# Substitutions in a nanobody directed at a Fis family transcriptional regulator

The target was a Fis family transcriptional regulator from Oceanospirillales.

Target sequence: MNKVTAKFDSRVCKALATATEKANAISGFSHFSHQADWSNFPNSLMVSCHFQDAAQSVDSLLLEEKMAKLLQANLLKQGIKFKDIRKNIKLVTQP

Starting nanobody, numbered sequentially rather than by an antibody scheme: DVQLQASGGGSVQAGGSLRLSCVASQNIFSKYAAGWYRQVPGSQRERVALIRGAFIIIAGSVEGRFTISRDNAKNSIYLQMNNLKPEDSAVYYCRAFGSNDYWGQGTQVTVSS

Computed backbone of the complex, before any changes:
């Protein structure tokens, strides 16, 4: 990982650490993880939101707006902006 | 009334791949949440993957191996299943839901070690 790529990754990590502080208050939240093709950053960034899924229901879809708002705000603080952040997040659920 | 037709199941060895397809009789996947569930006998159906717009929910047990996608022009959703394991064996059902709730009849996936 070169210096430029490490700086992008560091900014993502900082944004996710700050977002975790608020996300920890959400029932079922576990952690964030991320991956990217750093040659196509930021468009390739994928943030995985890991939740314990106690119910097989539509309630998980209601988390979309909450996660989008939380992650957009914190990534923007690190200079990372998306036209539609929903393309750059996904929910990963664990029984 | 909307009908969902699931297909693409079959038997594969562990480590193999399958691609499931679900075709709707009407254009509903642009408006409805949709996805895949699976069931082994004696258990409740479990959610594998959902898509609504660009937003995806994926079960942790299949994250990194399964990918859901949608083609609105073909009234279809898909489940690409890679690196299949024996525990992935189940009947897979597609579903579309919103103001109404539609289920396909299912397609069997069998993964042998």
């Amino acid at each position: 990982m070169n210096k430029v790529t490490a700086k992008f990754d560091s900014r993502v990590c900082k944004a996710l650490a700050t977002a975790t502080e608020k996300a920890n208050a959400i029932s079922g939240f576990s952690h964030f993880s991320h991956q990217a093709d750093w040659s196509n950053f930021p468009n390739s960034l994928m943030v995985s939101c890991h939740f314990q899924d106690a119910a097989q229901s539509v309630d998980s879809l209601l988390l979309e707006e909450k996660m989008a708002k939380l992650l957009q705000a914190n990534l923007l603080k690190q200079g990372i902006k998306f036209k539609d952040i929903r393309k750059n997040i996904k929910l990963v659920t664990q029984p | 009334d909307v009908q969902l037709q699931a297909s693409g199941g079959g038997s594969v060895q562990a480590g193999g791949s399958l691609r499931l397809s679900c075709v709707a009789s009407q254009n509903i996947f642009s408006k409805y949440a949709a996805g895949w569930y699976r069931q082994v006998p004696g258990s409740q159906r479990e959610r594998v993957a959902l898509i609504r717009g660009a937003f995806i929910i994926i079960a942790g047990s299949v994250e990194g191996r399964f990918t859901i996608s949608r083609d609105n022009a073909k009234n279809s959703i898909y489940l690409q299943m890679n690196n299949l394991k024996p525990e992935d064996s189940a009947v897979y059902y597609c579903r579309a839901f919103g103001s109404n709730d539609y289920w396909g009849q299912g397609t069997q996936v069998t993964v042998s070690s």

All structures and effects on binding were computed, not measured.

(1) The starting nanobody received isoleucine in place of Leu50 and valine in place of Ile56, both in CDR2, and asparagine in place of Gly98 in CDR3. Predicted affinity was higher. The contacts did not explain this: positions 50 and 98 had no stable partner before or after, and position 56 kept its backbone hydrogen bond with target Leu91. This design became the template for further substitutions.

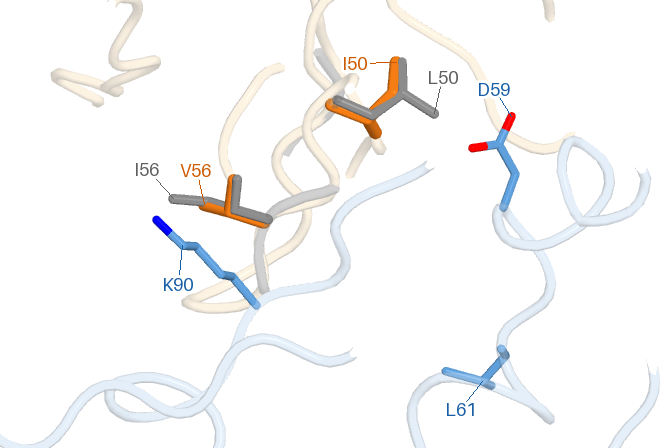
Valine in place of Ile56 and isoleucine in place of Leu50 (old side chains gray, new orange), with target Asp59, Leu61 and Lys90 in blue. Each close-up shows one of several predicted models, with close polar atoms joined by dashes; the text counts only contacts that most of the models share.

(2) With leucine in place of Ile50, glycine in place of Val56 and phenylalanine in place of Ile58, all in CDR2, the design was expected to be a weaker binder than the template. The backbone hydrogen bonds to target Leu91 and Thr93 survived, but Phe58 lay against target Lys90, whereas Ile58 had covered target Val92. That loss, or the flexibility of glycine, may have outweighed a new hydrogen bond from binder Glu63 to target Ser48.

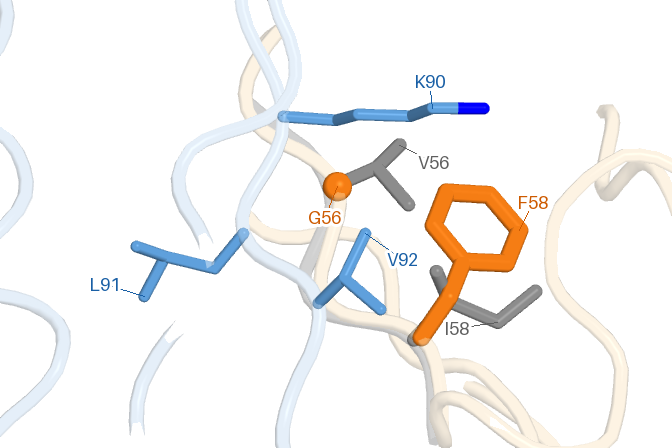
Phenylalanine in place of Ile58 and glycine in place of Val56, with target Lys90, Leu91 and Val92.

(3) Serine in place of Ala59 in CDR2, with valine in place of Arg95 and tyrosine in place of Phe97 in CDR3, was strongly disfavored by the calculation. No reliable complex was obtained. Ala59 had only grazed target Val92 and Thr93, and the other two had made no lasting contact, so the interface offered little explanation.

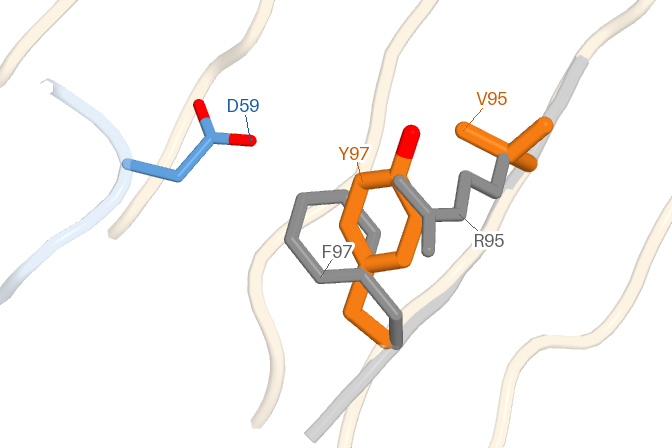
Tyrosine in place of Phe97 and valine in place of Arg95, overlaid on the template pose with target Asp59.

(4) This design carried serine in place of Arg52 in CDR2, serine in place of Arg95 and aspartate in place of Phe97. Its predicted affinity was far lower, and its placement was uncertain. Arg52 had rested on target Leu61 and formed a salt bridge with target Glu64. A short, neutral serine could probably do neither, although the CDR3 substitutions may also have contributed.

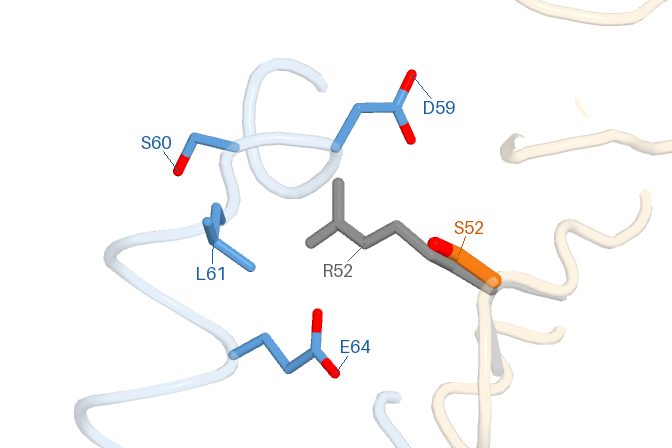
Serine in place of Arg52, overlaid on the template pose with target Leu61 and Glu64.

(5) Lysine in place of Arg52, tryptophan in place of Phe55 and serine in place of Ala59 were together predicted to impair binding severely. No dependable binding mode emerged. In the template, Phe55 of CDR2 sat among target Glu64, Arg86, Ile89 and Leu91, where a larger indole ring may not have fitted. Keeping a positive charge at position 52 was not enough to preserve the modelled complex.

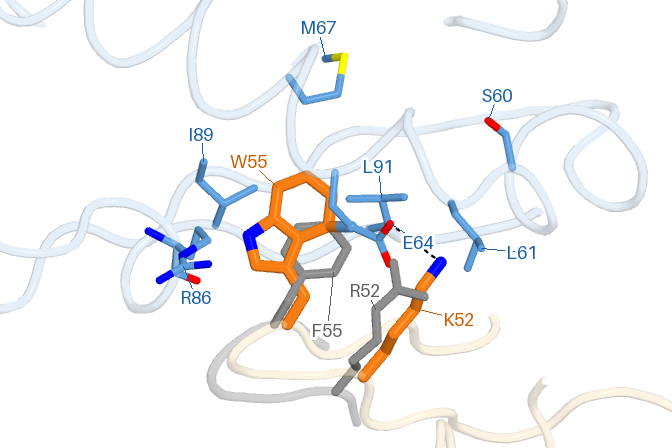
Tryptophan in place of Phe55 and lysine in place of Arg52, with target Leu61, Glu64, Arg86, Ile89 and Leu91.

(6) CDR2 received glutamate in place of Ala54, threonine in place of Ile57 and asparagine in place of Ile58. A much weaker binder was expected, and it could not be placed with confidence. Ala54 had touched target Arg86 and Lys87, while the isoleucines had covered target Leu91 and Val92. Any attraction between glutamate and the basic pair apparently failed to offset putting polar groups against a hydrophobic strand.

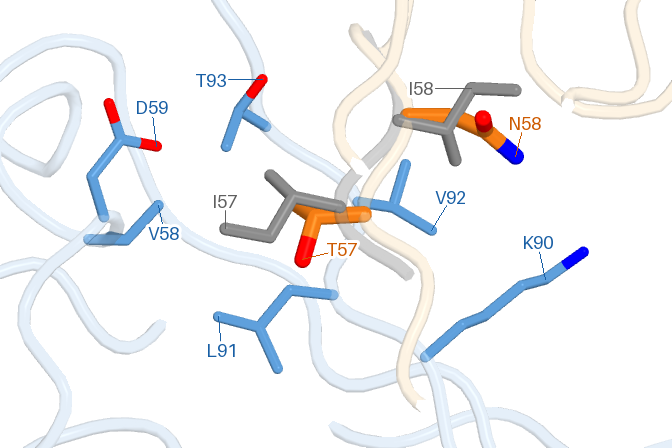
Threonine in place of Ile57 and asparagine in place of Ile58, overlaid on the template pose with target Lys90 to Thr93.

(7) Asparagine in place of Ile57, arginine in place of Ile58 and tyrosine in place of Phe97 gave a far lower predicted affinity. The bound arrangement was unresolved. As in design 6, polar side chains replaced the isoleucines lying on target Leu91 and Val92, which suggested a need for nonpolar cover there, although neither design isolated the effect.

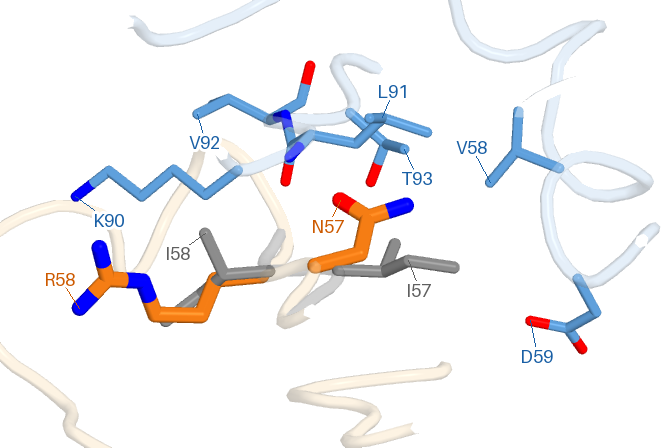
Asparagine in place of Ile57 and arginine in place of Ile58, overlaid on the template pose with target Lys90 to Thr93.

(8) The next design combined serine in place of Ala54, isoleucine in place of Val56 and leucine in place of Ile57. The calculation strongly disfavored it. Ser54 retained contact with target Arg86 but lost target Lys87, position 56 kept its backbone bond, and Leu57 reached target Thr93 as well as Leu91. These modest differences did not readily account for so large an effect.

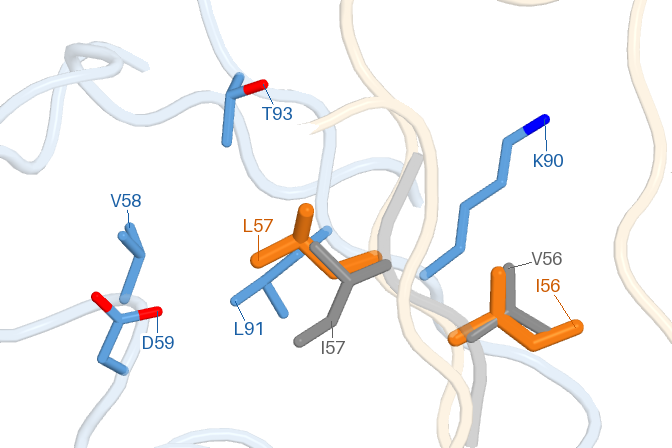
Leucine in place of Ile57 and isoleucine in place of Val56, with target Lys90, Leu91 and Thr93.

(9) Alanine in place of Phe55, leucine in place of Ile58 and leucine in place of Phe97 were predicted to impair binding greatly, leaving no trustworthy model of the complex. A methyl group could hardly fill the space that the Phe55 ring had occupied beside target Ile89 and Leu91. The fit of position 58 against target Val92 may also have suffered.

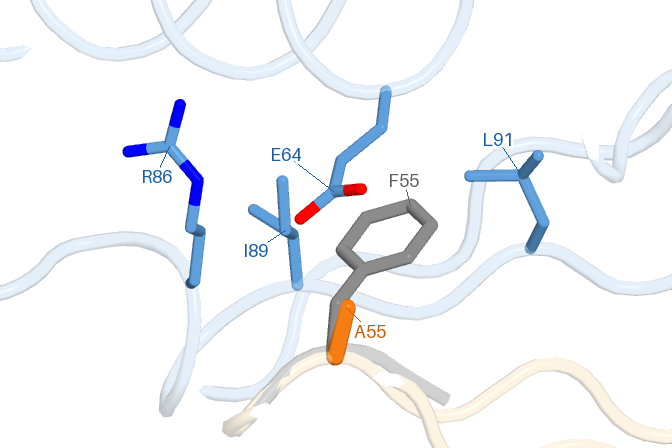
Alanine in place of Phe55, overlaid on the template pose with target Glu64, Arg86, Ile89 and Leu91.

(10) With proline in place of Ala33 in CDR1, isoleucine in place of Val56 and asparagine in place of Ser99 in CDR3, the design was expected to be a much stronger binder. Ala33 had lacked a stable contact, whereas Pro33 pressed against target Leu61. Binder Ile50 and Phe55 now met the same leucine, and Arg52 gained a hydrogen bond to its backbone. Position 56 kept its backbone bond, and position 99 remained without a steady partner. Fuller burial of target Leu61 was a plausible cause, though no substitution was tested alone. All three were carried forward in the new template.

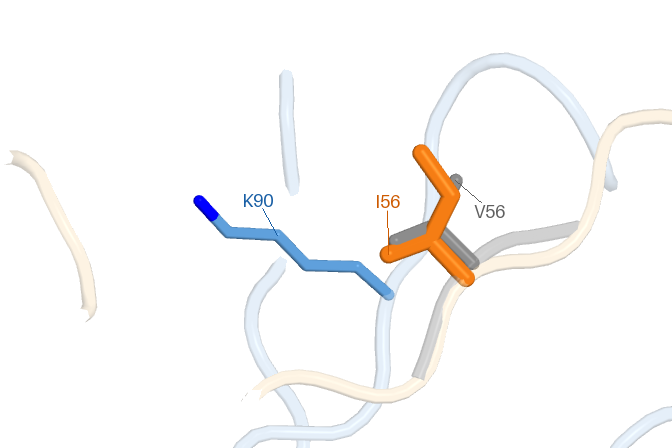
Isoleucine in place of Val56, with target Lys90.

(11) Lysine in place of Arg52, valine in place of Ile56 and leucine in place of Ile58 lowered predicted affinity relative to the new template. Lys52 preserved the salt bridge with target Glu64 but lost arginine's packing and hydrogen bond with target Leu61. The backbone bonds at positions 56 and 58 remained, yet Leu58 no longer covered target Val92. These losses seemingly outweighed new contacts from binder Arg47, Ala54 and Glu63, suggesting that shape mattered alongside charge and hydrophobicity.

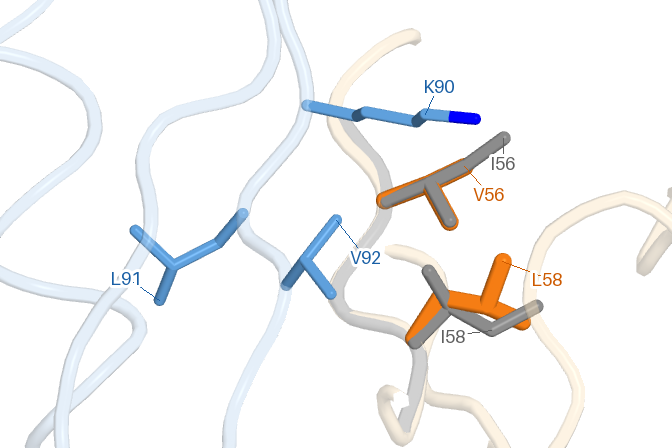
Leucine in place of Ile58 and valine in place of Ile56, with target Lys90, Leu91 and Val92.

(12) A design bearing glycine in place of Phe55, aspartate in place of Ile56 and lysine in place of Arg95 was heavily disfavored by the calculation and had no well-defined position on the target. Glycine removed the ring that had contacted target Leu61, Glu64, Ile89 and Leu91. Aspartate, a poor strand former, may have disturbed backbone pairing with target Leu91. Arg95 had merely brushed target Val58.

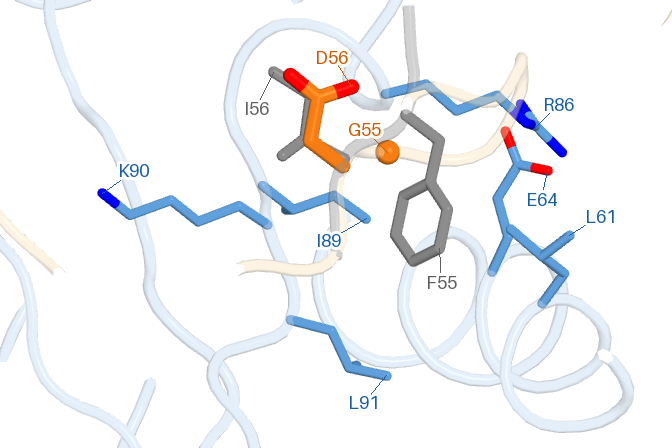
Glycine in place of Phe55 and aspartate in place of Ile56, overlaid on the template pose with target Leu61, Glu64 and Ile89 to Leu91.

(13) CDR2 was given glutamine in place of Arg52, leucine in place of Ile57 and valine in place of Ala59. Predicted affinity was much lower. The nanobody shifted, and none of the new residues held a stable contact. The salt bridge to target Glu64 vanished, as did the packing of position 57 against target Ser60, Leu61 and Leu91. Binder Ile50 and Phe55 also left target Leu61, suggesting that the contacts around it were interdependent.

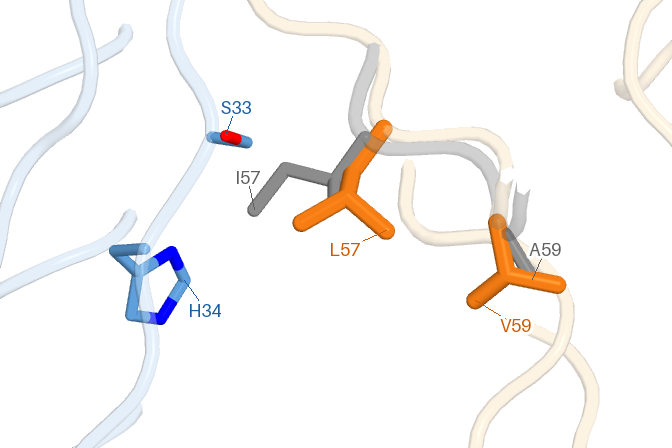
Leucine in place of Ile57 and valine in place of Ala59, with target Ser33 and His34 and the template overlaid on the new pose.

(14) Leucine in place of Ile50, leucine in place of Phe55 and glutamine in place of Ile57 were expected to yield a far weaker binder. No convincing complex was found. All three original residues had touched target Leu61, so altered branching, a lost ring and a polar amide probably combined to dismantle its hydrophobic enclosure.

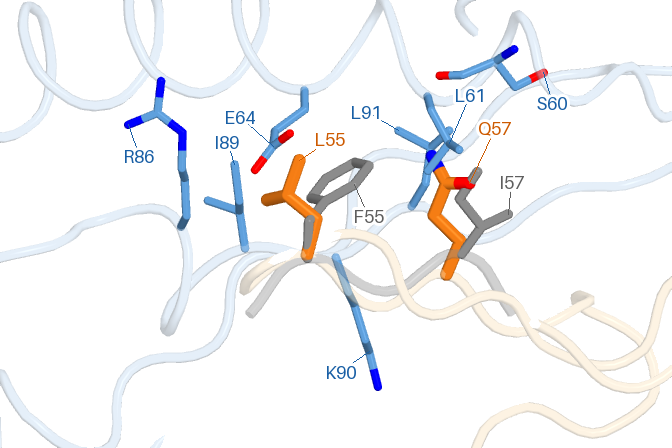
Leucine in place of Phe55 and glutamine in place of Ile57, overlaid on the template pose with target Ser60, Leu61, Ile89 and Leu91.

(15) This design had leucine in place of Ile56, tyrosine in place of Ile57 and proline in place of Ala59. The set was predicted to impair binding sharply, and the bound geometry was uncertain. Tyrosine may have been too bulky for the site between target Ser60, Leu61 and Leu91. Ala59 had scarcely met target Thr93, but proline could have distorted the neighboring backbone that paired with it.

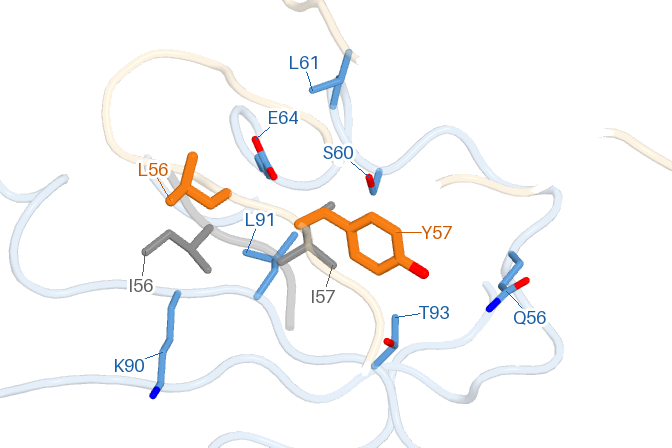
Tyrosine in place of Ile57 and leucine in place of Ile56, with target Ser60, Leu61, Lys90 and Leu91.

(16) With aspartate in place of Arg52, threonine in place of Ile57 and leucine in place of Ile58, predicted affinity was far lower and no orientation was reliable. Aspartate put a negative charge where arginine had paired with target Glu64, presumably turning attraction into repulsion. Threonine also offered less nonpolar surface to target Leu61 and Leu91.

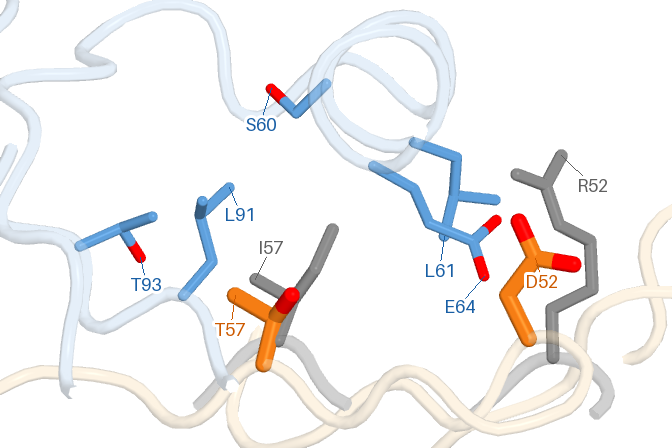
Aspartate in place of Arg52 and threonine in place of Ile57, overlaid on the template pose with target Leu61, Glu64 and Leu91.

(17) Serine in place of Ile50, glutamine in place of Ile57 and leucine in place of Arg95 were strongly disfavored by the calculation, which could not position the nanobody securely. Both isoleucines had lain against target Leu61, and polar replacements were probably ill suited to that surface. Arg95 had made only marginal contact, though an indirect effect remained possible.

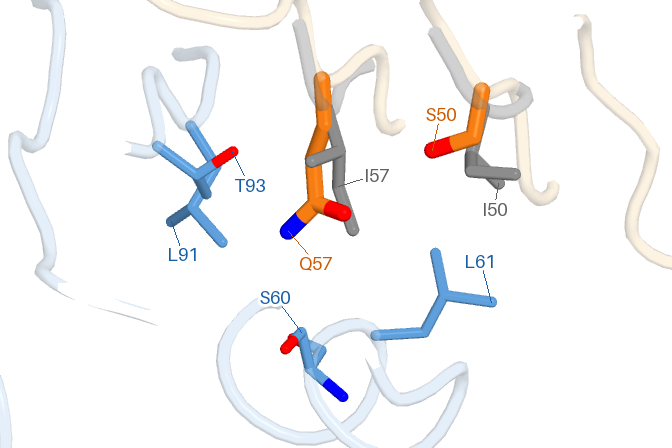
Glutamine in place of Ile57 and serine in place of Ile50, overlaid on the template pose with target Ser60, Leu61 and Leu91.

(18) Leucine in place of Phe55, lysine in place of Ile57 and tryptophan in place of Phe97 produced a design expected to bind much more weakly, with no credible bound structure. Lysine would have brought a charge between target Leu61 and Leu91 just as the nearby Phe55 ring was removed. Tryptophan may also have upset the contact that Phe97 had made with target Val58.

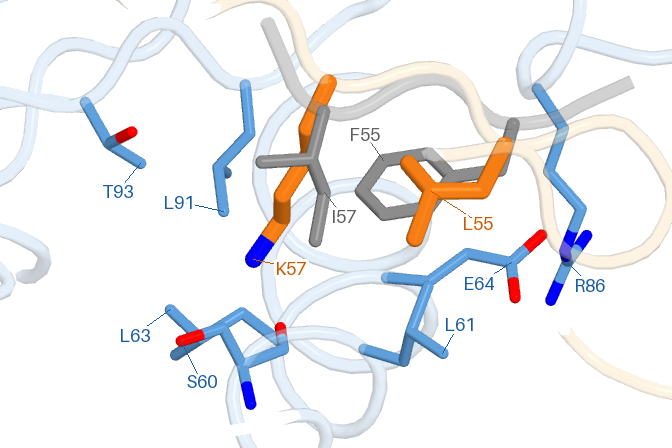
Leucine in place of Phe55 and lysine in place of Ile57, overlaid on the template pose with target Ser60, Leu61, Glu64 and Leu91.

Design 10 was the best overall, with a predicted affinity far above that of the starting nanobody and a confidently modelled interface. It differed from the start by Pro33, Ile50, Asn98 and Asn99, position 56 having returned to isoleucine.

Final sequence: DVQLQASGGGSVQAGGSLRLSCVASQNIFSKYPAGWYRQVPGSQRERVAIIRGAFIIIAGSVEGRFTISRDNAKNSIYLQMNNLKPEDSAVYYCRAFNNNDYWGQGTQVTVSS

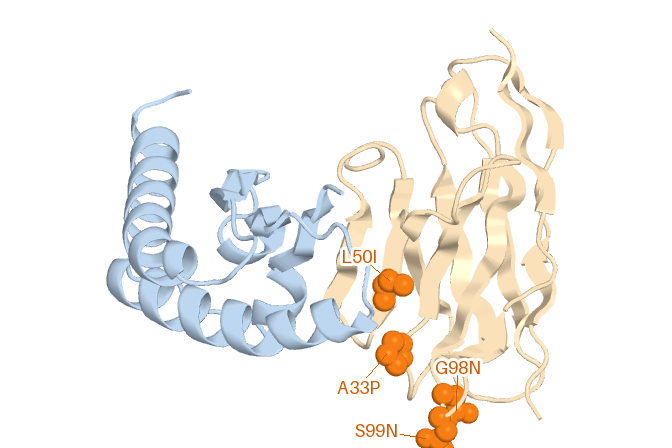
The final complex, with the target pale blue, the binder pale orange and side chains that differ from the start as orange spheres.

Taken together, the predictions favored a binder that paired with the target strand at Leu91 and Thr93, through the backbone of binder Ile56, Ile58 and Gly60, and that enclosed target Leu61 with nonpolar side chains: Pro33, Ile50, Phe55 and Ile57. Arginine suited position 52, where it engaged both target Leu61 and Glu64. Isoleucine suited position 58, covering target Val92 where leucine and phenylalanine did not. Position 56 acted mainly through its backbone, and both valine and isoleucine appeared there in favored designs. At the margins, binder Ala54 and Phe97 met target Lys87 and Val58, while framework Arg47 and Glu63 formed salt bridges with target Asp53 and Lys90, respectively.

The predictions argued against polar or charged residues at binder positions 50, 57 and 58, smaller or larger replacements for Phe55, and loss of Arg52. Every design that altered Ile57, even to leucine, was strongly disfavored. Because substitutions were always made in groups, these preferences were inferred from recurring patterns and were not established for single residues.